Target, a STAS/SEC14 domain-containing protein from Ramlibacter: MRDTPFSRMAMATNIKVIHPRDFLRARPDGQIDLESSKHMLSELAAASAELEQLHVLIDIRNVTGRLGADELHELASALPSFGETFLSRTAVLCPRDRFDNARFFSLLAASHGFRQLRAFLTYEDAMEWLESPLDT

Starting minibinder, 67 residues: MSWTAEVRLQGLGGLEAQIERVRDANGNPAYLVRFRFRGEEYVLLVPAPTLREAIRRLKRFVRRQEQ

In silico complex, binder last:
């Protein structure tokens, strides 16, 4: 089958970013605890009203301590209370010693319908996922 | 636990801003907002009670600069 100029040009177009998105990165610092984590997520969710088609990065590499399993369950169960904010792609950037903890949280979040929340070890991998083309 | 924020605003030409919660000279909550716009660096002390309001005021400031 022969391609016309229009058909060939349309097939040759390859754009990685189709819909520009606002971006919000939070960098908590200090000892993590459940109530301050809920407060931070609440503030990010409120801020999303000023943002369009939002992608979120929560960078916990400067955080000390960790949430226990019961606290992670409670935090994940709170996600619906923040509206639709975290249904958008949300990357959790964490140090290696918190990676299993962050992955466990991502599974809990998925069980509440938040299937676009993922844990990452490197900024480059997190941003690659956050900035990849919209799910097609 | 404290935290800072960084935002990219596509509606303002992809403007990126760093936002840190601070207190102003009178001890009231404010946000220190750093960004580049049209090749110039800006550091604004934005009086605001929340991150949401700080972003809203940042957007208003930049839009006024476009006029």
């Amino acid at each position: 089958m022969r391609d016309t100029p229009f058909s060939r040009m349309a097939m040759a177009t390859n754009i990685k970013v189709i819909h520009p998105r606002d971006f919000l990165r939070a960098r908590p610092d200090g000892q993590i605890d459940l109530e301050s984590s809920k407060h931070m997520l609440s503030e990010l969710a409120a801020a999303s009203a000023e943002l369009e088609q939002l992608h979120v990065l929560i960078d916990i590499r400067n955080v000390t301590g960790r949430l226990g399993a019961d606290e992670l369950h409670e935090l994940a169960s709170a996600l619906p209370s923040f509206g639709e904010t975290f249904l958008s792609r949300t990357a959790v950037l964490c140090p290696r010693d918190r990676f299993d903890n962050a992955r466990f949280f991502s599974l809990l979040a998925a069980s509440h319908g938040f299937r676009q929340l993922r844990a990452f070890l490197t900024y480059e991998d997190a941003m690659e996922w956050l900035e990849s083309p919209l799910d097609t | 636990m404290s935290w800072t924020a960084e935002v990219r605003l596509q509606g303002l030409g992809g403007l990126e801003a760093q936002i840190e919660r601070v207190r102003d000279a009178n001890g009231n909550p404010a946000y220190l907002v750093r960004f580049r716009f049209r090749g110039e660096e800006y550091v604004l002390l934005v009086p605001a009670p929340t991150l949401r309001e700080a972003i809203r005021r940042l957007k208003r400031f930049v839009r006024r600069q476009e006029q």

The binder's first strand pairs, backbone to backbone, with the target strand running from Phe23 to Asp29. Alongside it, the binder's helix rests on the target helix that carries Ala47 and Glu50. All structures and effects here are computed rather than measured, and come from a model's assessment of the interface. Each step modifies the best design so far, called the reference, and replacements are always in the binder.

## Step 1: Glu6Asp and Leu51Arg

The Glu6Asp/Leu51Arg variant is expected to bind far more weakly than the reference. Binder Glu6 forms salt bridges with target Arg25 and Arg27, while binder Leu51 sits against target Ala47. The variant cannot be placed reliably. Aspartate may be too short for the bridges, or arginine too large and charged for a nonpolar contact.

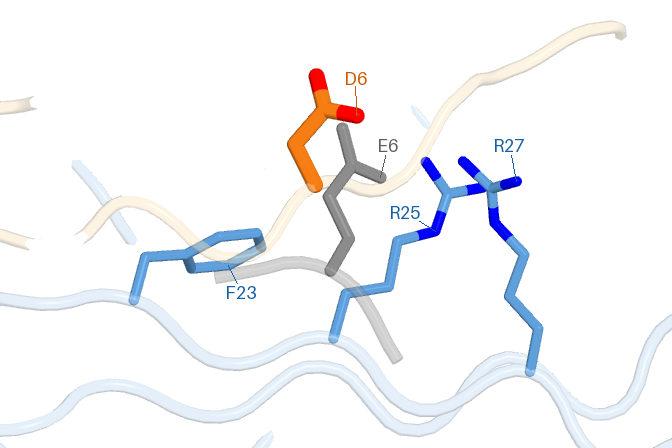
Glu6Asp overlaid on the reference pose near target Phe23, Arg25 and Arg27, with the old side chain gray, the new one orange and target residues blue. Each close-up shows one of several predicted models, with close polar atoms joined by dashes; a bond that most other predictions lack is treated as absent in the text.

## Step 2: Ile55Met

Ile55Met, in the binder's helix, is predicted to disfavor binding strongly. Isoleucine lies against target Glu50, and methionine keeps that contact while also reaching target Leu51. The contacts don't explain the loss, though a flexible side chain may fit less snugly than a branched one.

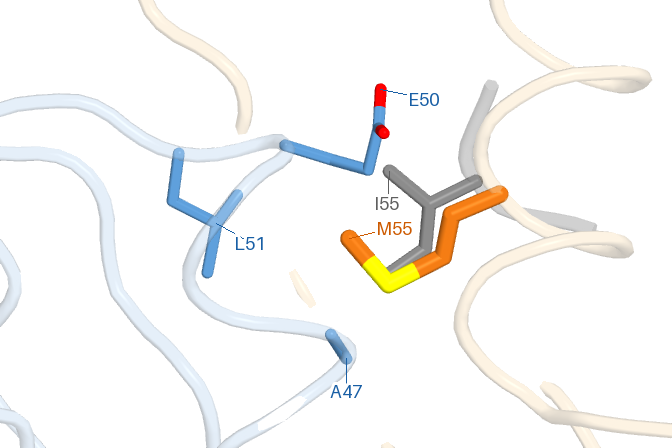
Ile55Met beside target Ala47, Glu50 and Leu51.

## Step 3: Met1Gln and Trp3Tyr

Checked in silico, Met1Gln with Trp3Tyr looks like a major downgrade. Binder Met1 touches target Pro28, Ile32 and Ser36, and binder Trp3 spans target Ala26, Pro28, Met40, Glu43 and Leu44. The variant has no dependable pose, but polar glutamine and a smaller ring plausibly cover this largely hydrophobic patch less well.

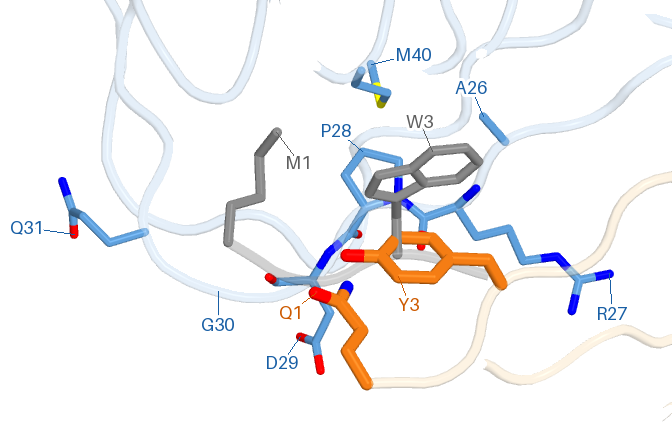
Met1Gln and Trp3Tyr overlaid on the reference pose near target Ala26, Pro28 and Met40.

## Step 4: Gln10Pro and Asn28Arg

With Gln10Pro and Asn28Arg, predicted binding deteriorates sharply. Binder Gln10 touches target Pro20 and Arg21 and hydrogen-bonds to the latter's backbone, while its own backbone bonds to target Asp22. Binder Asn28 has no consistent target partner. Proline restricts the backbone and lacks an amide hydrogen, so it is the likelier culprit, but the variant's placement is uncertain and neither replacement is tested alone.

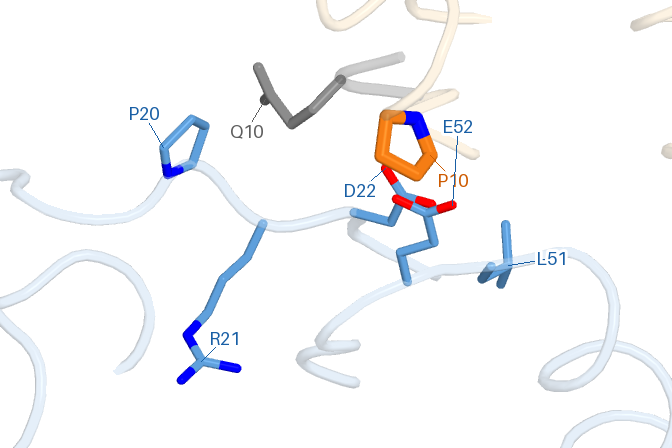
Gln10Pro overlaid on the reference pose near target Pro20, Arg21 and Asp22.

## Step 5: Gln18Glu

For binding to the target, Gln18Glu is computed to be beneficial. On the binder's second strand, glutamine only grazes target Arg27, whereas glutamate forms a salt bridge with it. Adding a complementary charge with almost no change in shape probably explains the gain, even though binder Val7 loses contact with target Leu51. This variant becomes the reference.

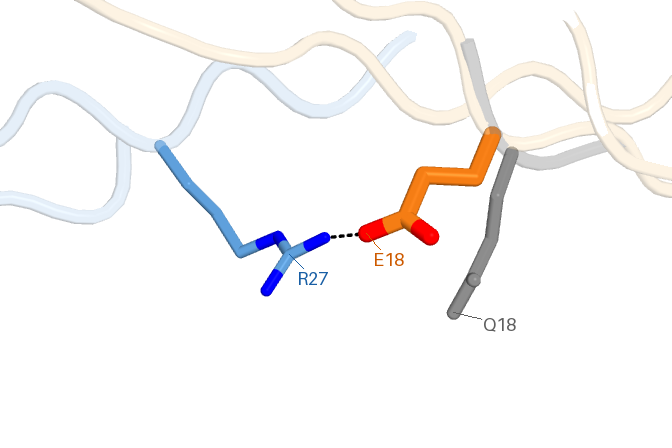
Gln18Glu beside target Arg27.

## Step 6: Leu9Phe and Gln10Ala

The Leu9Phe/Gln10Ala variant is a stronger predicted binder than the reference. In the loop after the binder's first strand, Leu9 only brushes target Asp22 and Leu51, while the larger Phe9 settles against that leucine. Binder Ala10 gives up glutamine's side-chain hydrogen bond and its contact with target Pro20, but still touches target Arg21 and keeps the backbone bond to Asp22. Binder Arg8 also gains contact with target His19. Better hydrophobic packing is a plausible reason, although the credit belongs to the pair. Both replacements carry forward.

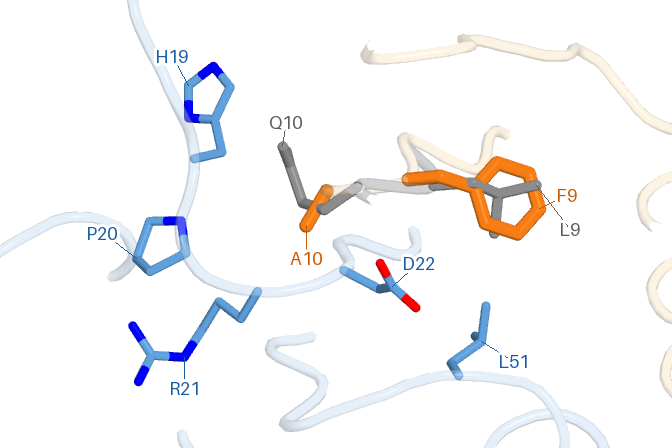
Leu9Phe and Gln10Ala near target His19, Pro20, Arg21, Asp22 and Leu51.

## Step 7: Leu51Val and Ile55Val

The Leu51Val/Ile55Val variant is expected to show much weaker binding. In the reference, binder Leu51 touches target Ala47 and makes a backbone hydrogen bond to target Glu43, while binder Ile55 meets target Glu50 and Leu51. No reliable arrangement emerges for the variant. Each valine is one carbon smaller, which may leave gaps between the helices.

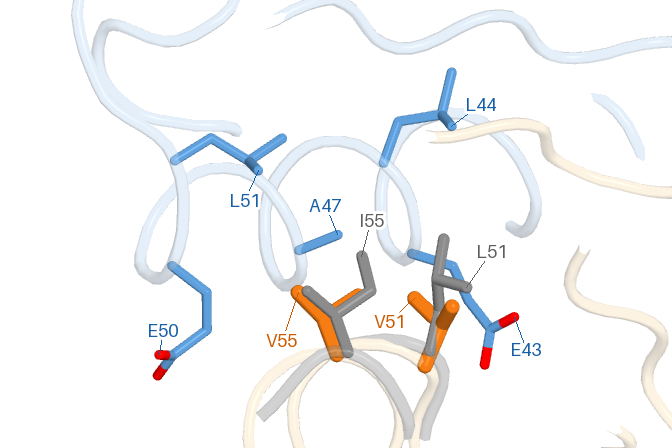
Leu51Val and Ile55Val near target Glu43, Ala47, Glu50 and Leu51.

## Step 8: Phe9Met and Lys59Arg

Phe9Met together with Lys59Arg strongly disfavors binding in the model. Methionine only skims target Asp22 and Leu51, losing the ring's packing against the latter. Arginine preserves both of lysine's links to target Glu50, a salt bridge and a hydrogen bond to its backbone. That points tentatively to position 9. New contacts from binder Val7, Ala10 and Arg52 do not rescue the variant.

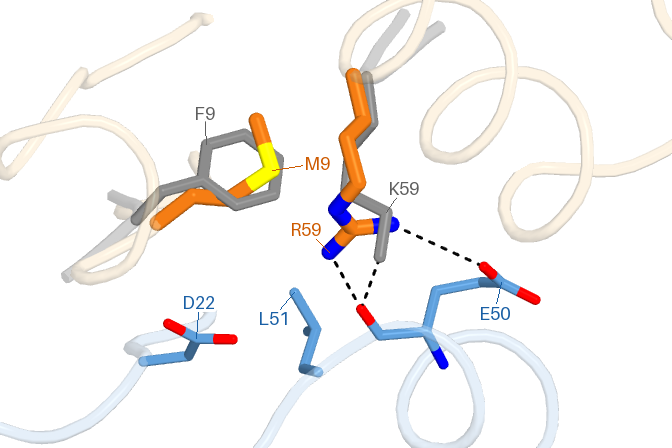
Phe9Met and Lys59Arg near target Asp22, Glu50 and Leu51.

## Step 9: Trp3Tyr and Arg8Glu

In silico, Trp3Tyr with Arg8Glu looks like a large downgrade. Binder Arg8 contacts target His19 and Phe23 and forms a salt bridge with target Glu131, which would probably repel a glutamate. Tyrosine again shrinks the ring covering target Pro28 and Met40. Either could hurt, and the pose is too uncertain to show new contacts.

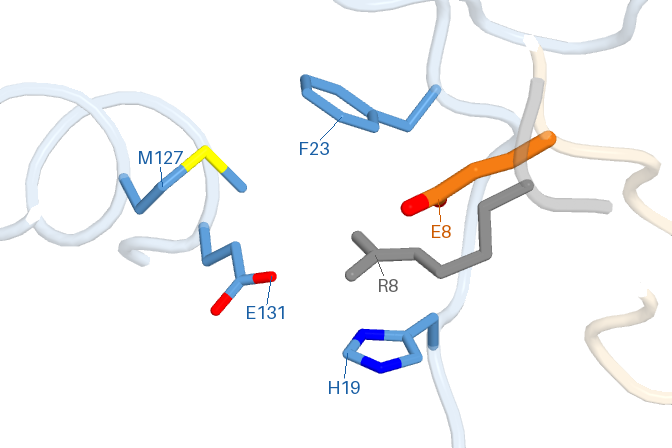
Arg8Glu overlaid on the reference pose near target His19, Phe23 and Glu131.

## Step 10: Phe9Val and Ala10Thr

With Phe9Val and Ala10Thr, modelled binding falls far below the reference. Valine hardly reaches target Leu51, and binder Arg8 stops packing against target His19. Threonine adds a contact with target Pro20 and another hydrogen bond to target Asp22. As in step 8, contacts gained elsewhere seem unable to make up for the missing ring, though threonine may carry its own cost.

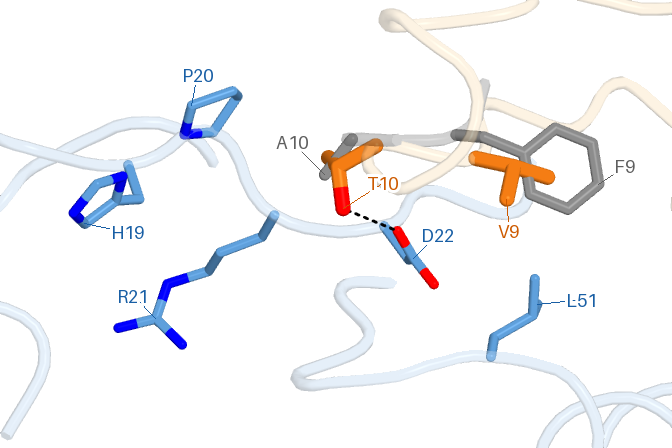
Phe9Val and Ala10Thr near target Pro20, Arg21, Asp22 and Leu51.

## Step 11: Leu51Val and Lys59Ser

Leu51Val with Lys59Ser is predicted to be very harmful to binding. The model cannot dock this variant with confidence. Short, neutral serine cannot reproduce lysine's salt bridge to target Glu50, and valine offers less reach toward target Ala47, so the binder's helix may loosen at two points.

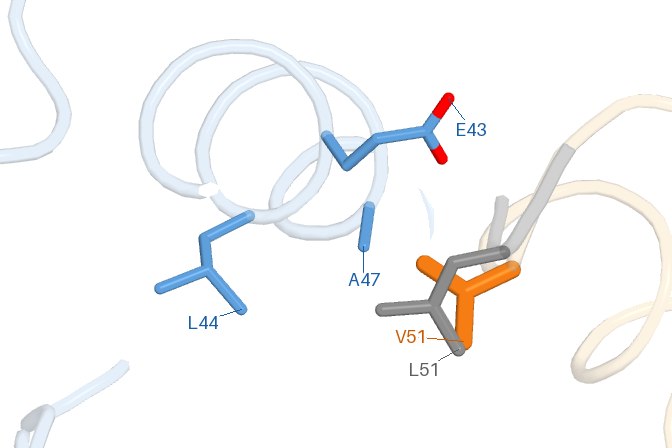
Leu51Val overlaid on the reference pose near target Glu43, Leu44 and Ala47.

## Step 12: Arg8Ile

The Arg8Ile variant is expected to bind more weakly than the reference. Isoleucine retains the backbone pairing and packing with target Phe23, but loses the salt bridge to target Glu131 and the hydrogen bond and packing with target His19. This single replacement suggests that arginine's long, charged side chain adds something beyond the strand pairing.

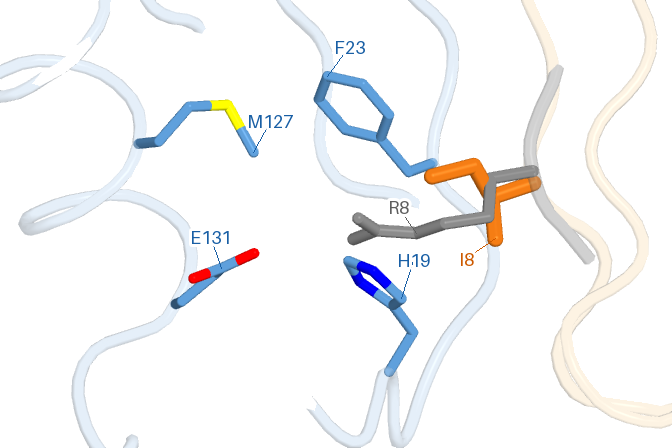
Arg8Ile near target His19, Phe23, Met127 and Glu131.

## Step 13: Glu6Thr and Ile55Met

Glu6Thr combined with Ile55Met is computed to disfavor binding heavily. Threonine stays paired with target Arg25 but forfeits the salt bridges to it and to target Arg27. Methionine adds target Ala47 to isoleucine's contacts. Since Ile55Met alone causes a large predicted loss in step 2, the cost of removing the bridges remains unclear.

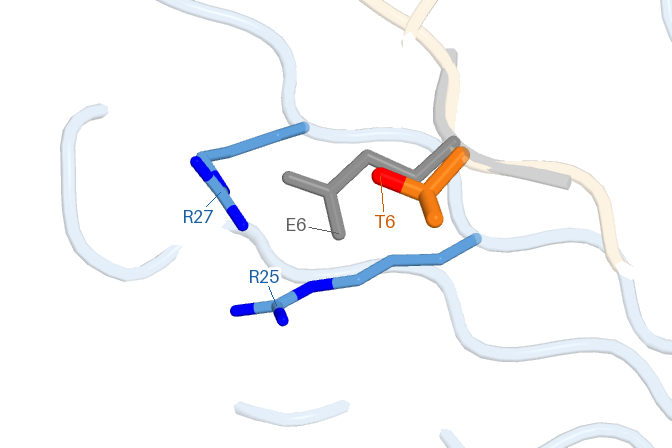
Glu6Thr beside target Arg25 and Arg27.

## Step 14: Arg8Asn and Arg56Tyr

Checked computationally, Arg8Asn with Arg56Tyr looks like a downgrade. Like isoleucine, asparagine holds on to target Phe23 but loses His19 and Glu131. Tyrosine lies against target Glu50 as arginine does, but nearby binder Arg52 loses its salt bridge to that residue. Weaker charge pairing at either site could contribute.

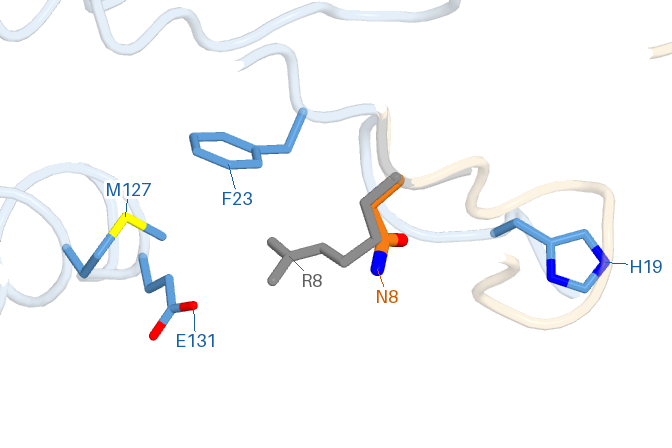
Arg8Asn near target His19, Phe23, Met127 and Glu131.

## Step 15: Tyr31Leu and Thr50Ser

With Tyr31Leu and Thr50Ser, predicted binding improves on the reference. Binder Tyr31, on the third strand, and Thr50, just before the helix, both lightly touch target Glu43. Serine keeps that light touch, while leucine has no lasting target contact. Elsewhere, binder Leu51 gains packing with target Leu24 and binder Arg52 with target Glu50, while binder Trp3 loses target Leu44. The effect may be indirect, through a small reseating of the helix. Both replacements enter the reference.

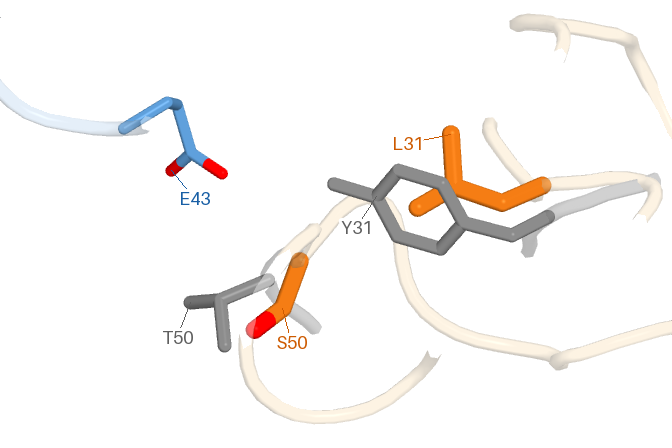
Tyr31Leu and Thr50Ser near target Glu43.

## Step 16: Arg8Lys and Phe9Ala

Arg8Lys with Phe9Ala is severely detrimental to modelled binding. With no trustworthy pose, the reasons are guesses. Alanine removes the ring that meets target Leu51, and lysine, though still positive, may not match arginine's geometry at target Glu131.

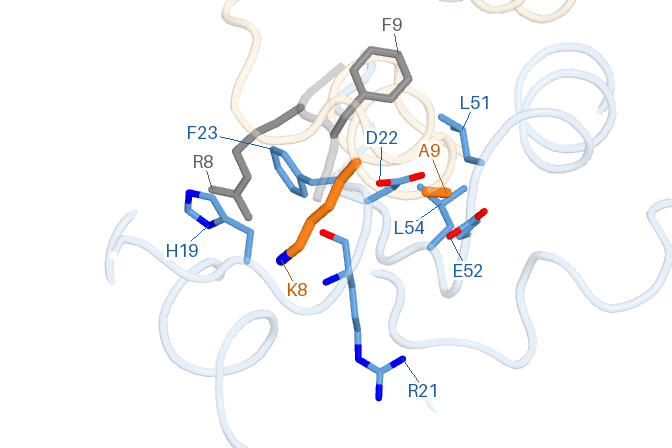
Arg8Lys and Phe9Ala overlaid on the reference pose near target His19, Asp22, Phe23 and Leu51.

## The final design and what the target wants

The best design is the one from step 15. It carries Leu9Phe, Gln10Ala, Gln18Glu, Tyr31Leu and Thr50Ser, and is predicted to bind far better than the start, with a confidently modelled interface.

Final sequence: MSWTAEVRFAGLGGLEAEIERVRDANGNPALLVRFRFRGEEYVLLVPAPSLREAIRRLKRFVRRQEQ

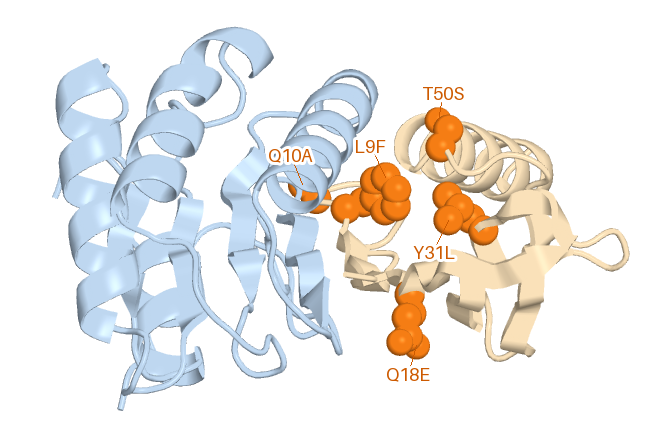
The whole final complex, with the target pale blue, the binder pale orange and side chains that differ from the start as orange spheres.

The predictions favor a binder strand whose residues 2, 4, 6 and 8 pair with the backbone of target Asp29, Arg27, Arg25 and Phe23. Around it they favor complementary charges: binder Glu6 and Glu18 facing the two target arginines, and binder Arg8 reaching target Glu131. Single replacements support the choices at 8 and 18. On the helix, the best design also keeps Arg52, Arg56 and Lys59 around target Glu50.

For packing, the favored binder has Met1 and Trp3 over the patch around target Pro28, an aromatic Phe9 against target Leu51, and branched Leu51 and Ile55 against the target helix. A small residue suffices at binder position 10, where the backbone supplies the hydrogen bond, and binder Leu31 with Ser50 is preferred at the rim.

The predictions argue most directly against methionine at binder position 55 and against giving up Arg8. On the less certain evidence of paired replacements, they also discourage smaller side chains at 3, 9, 51 and 55, proline at 10, and shortening or neutralizing the salt-bridging residues at 6 and 59.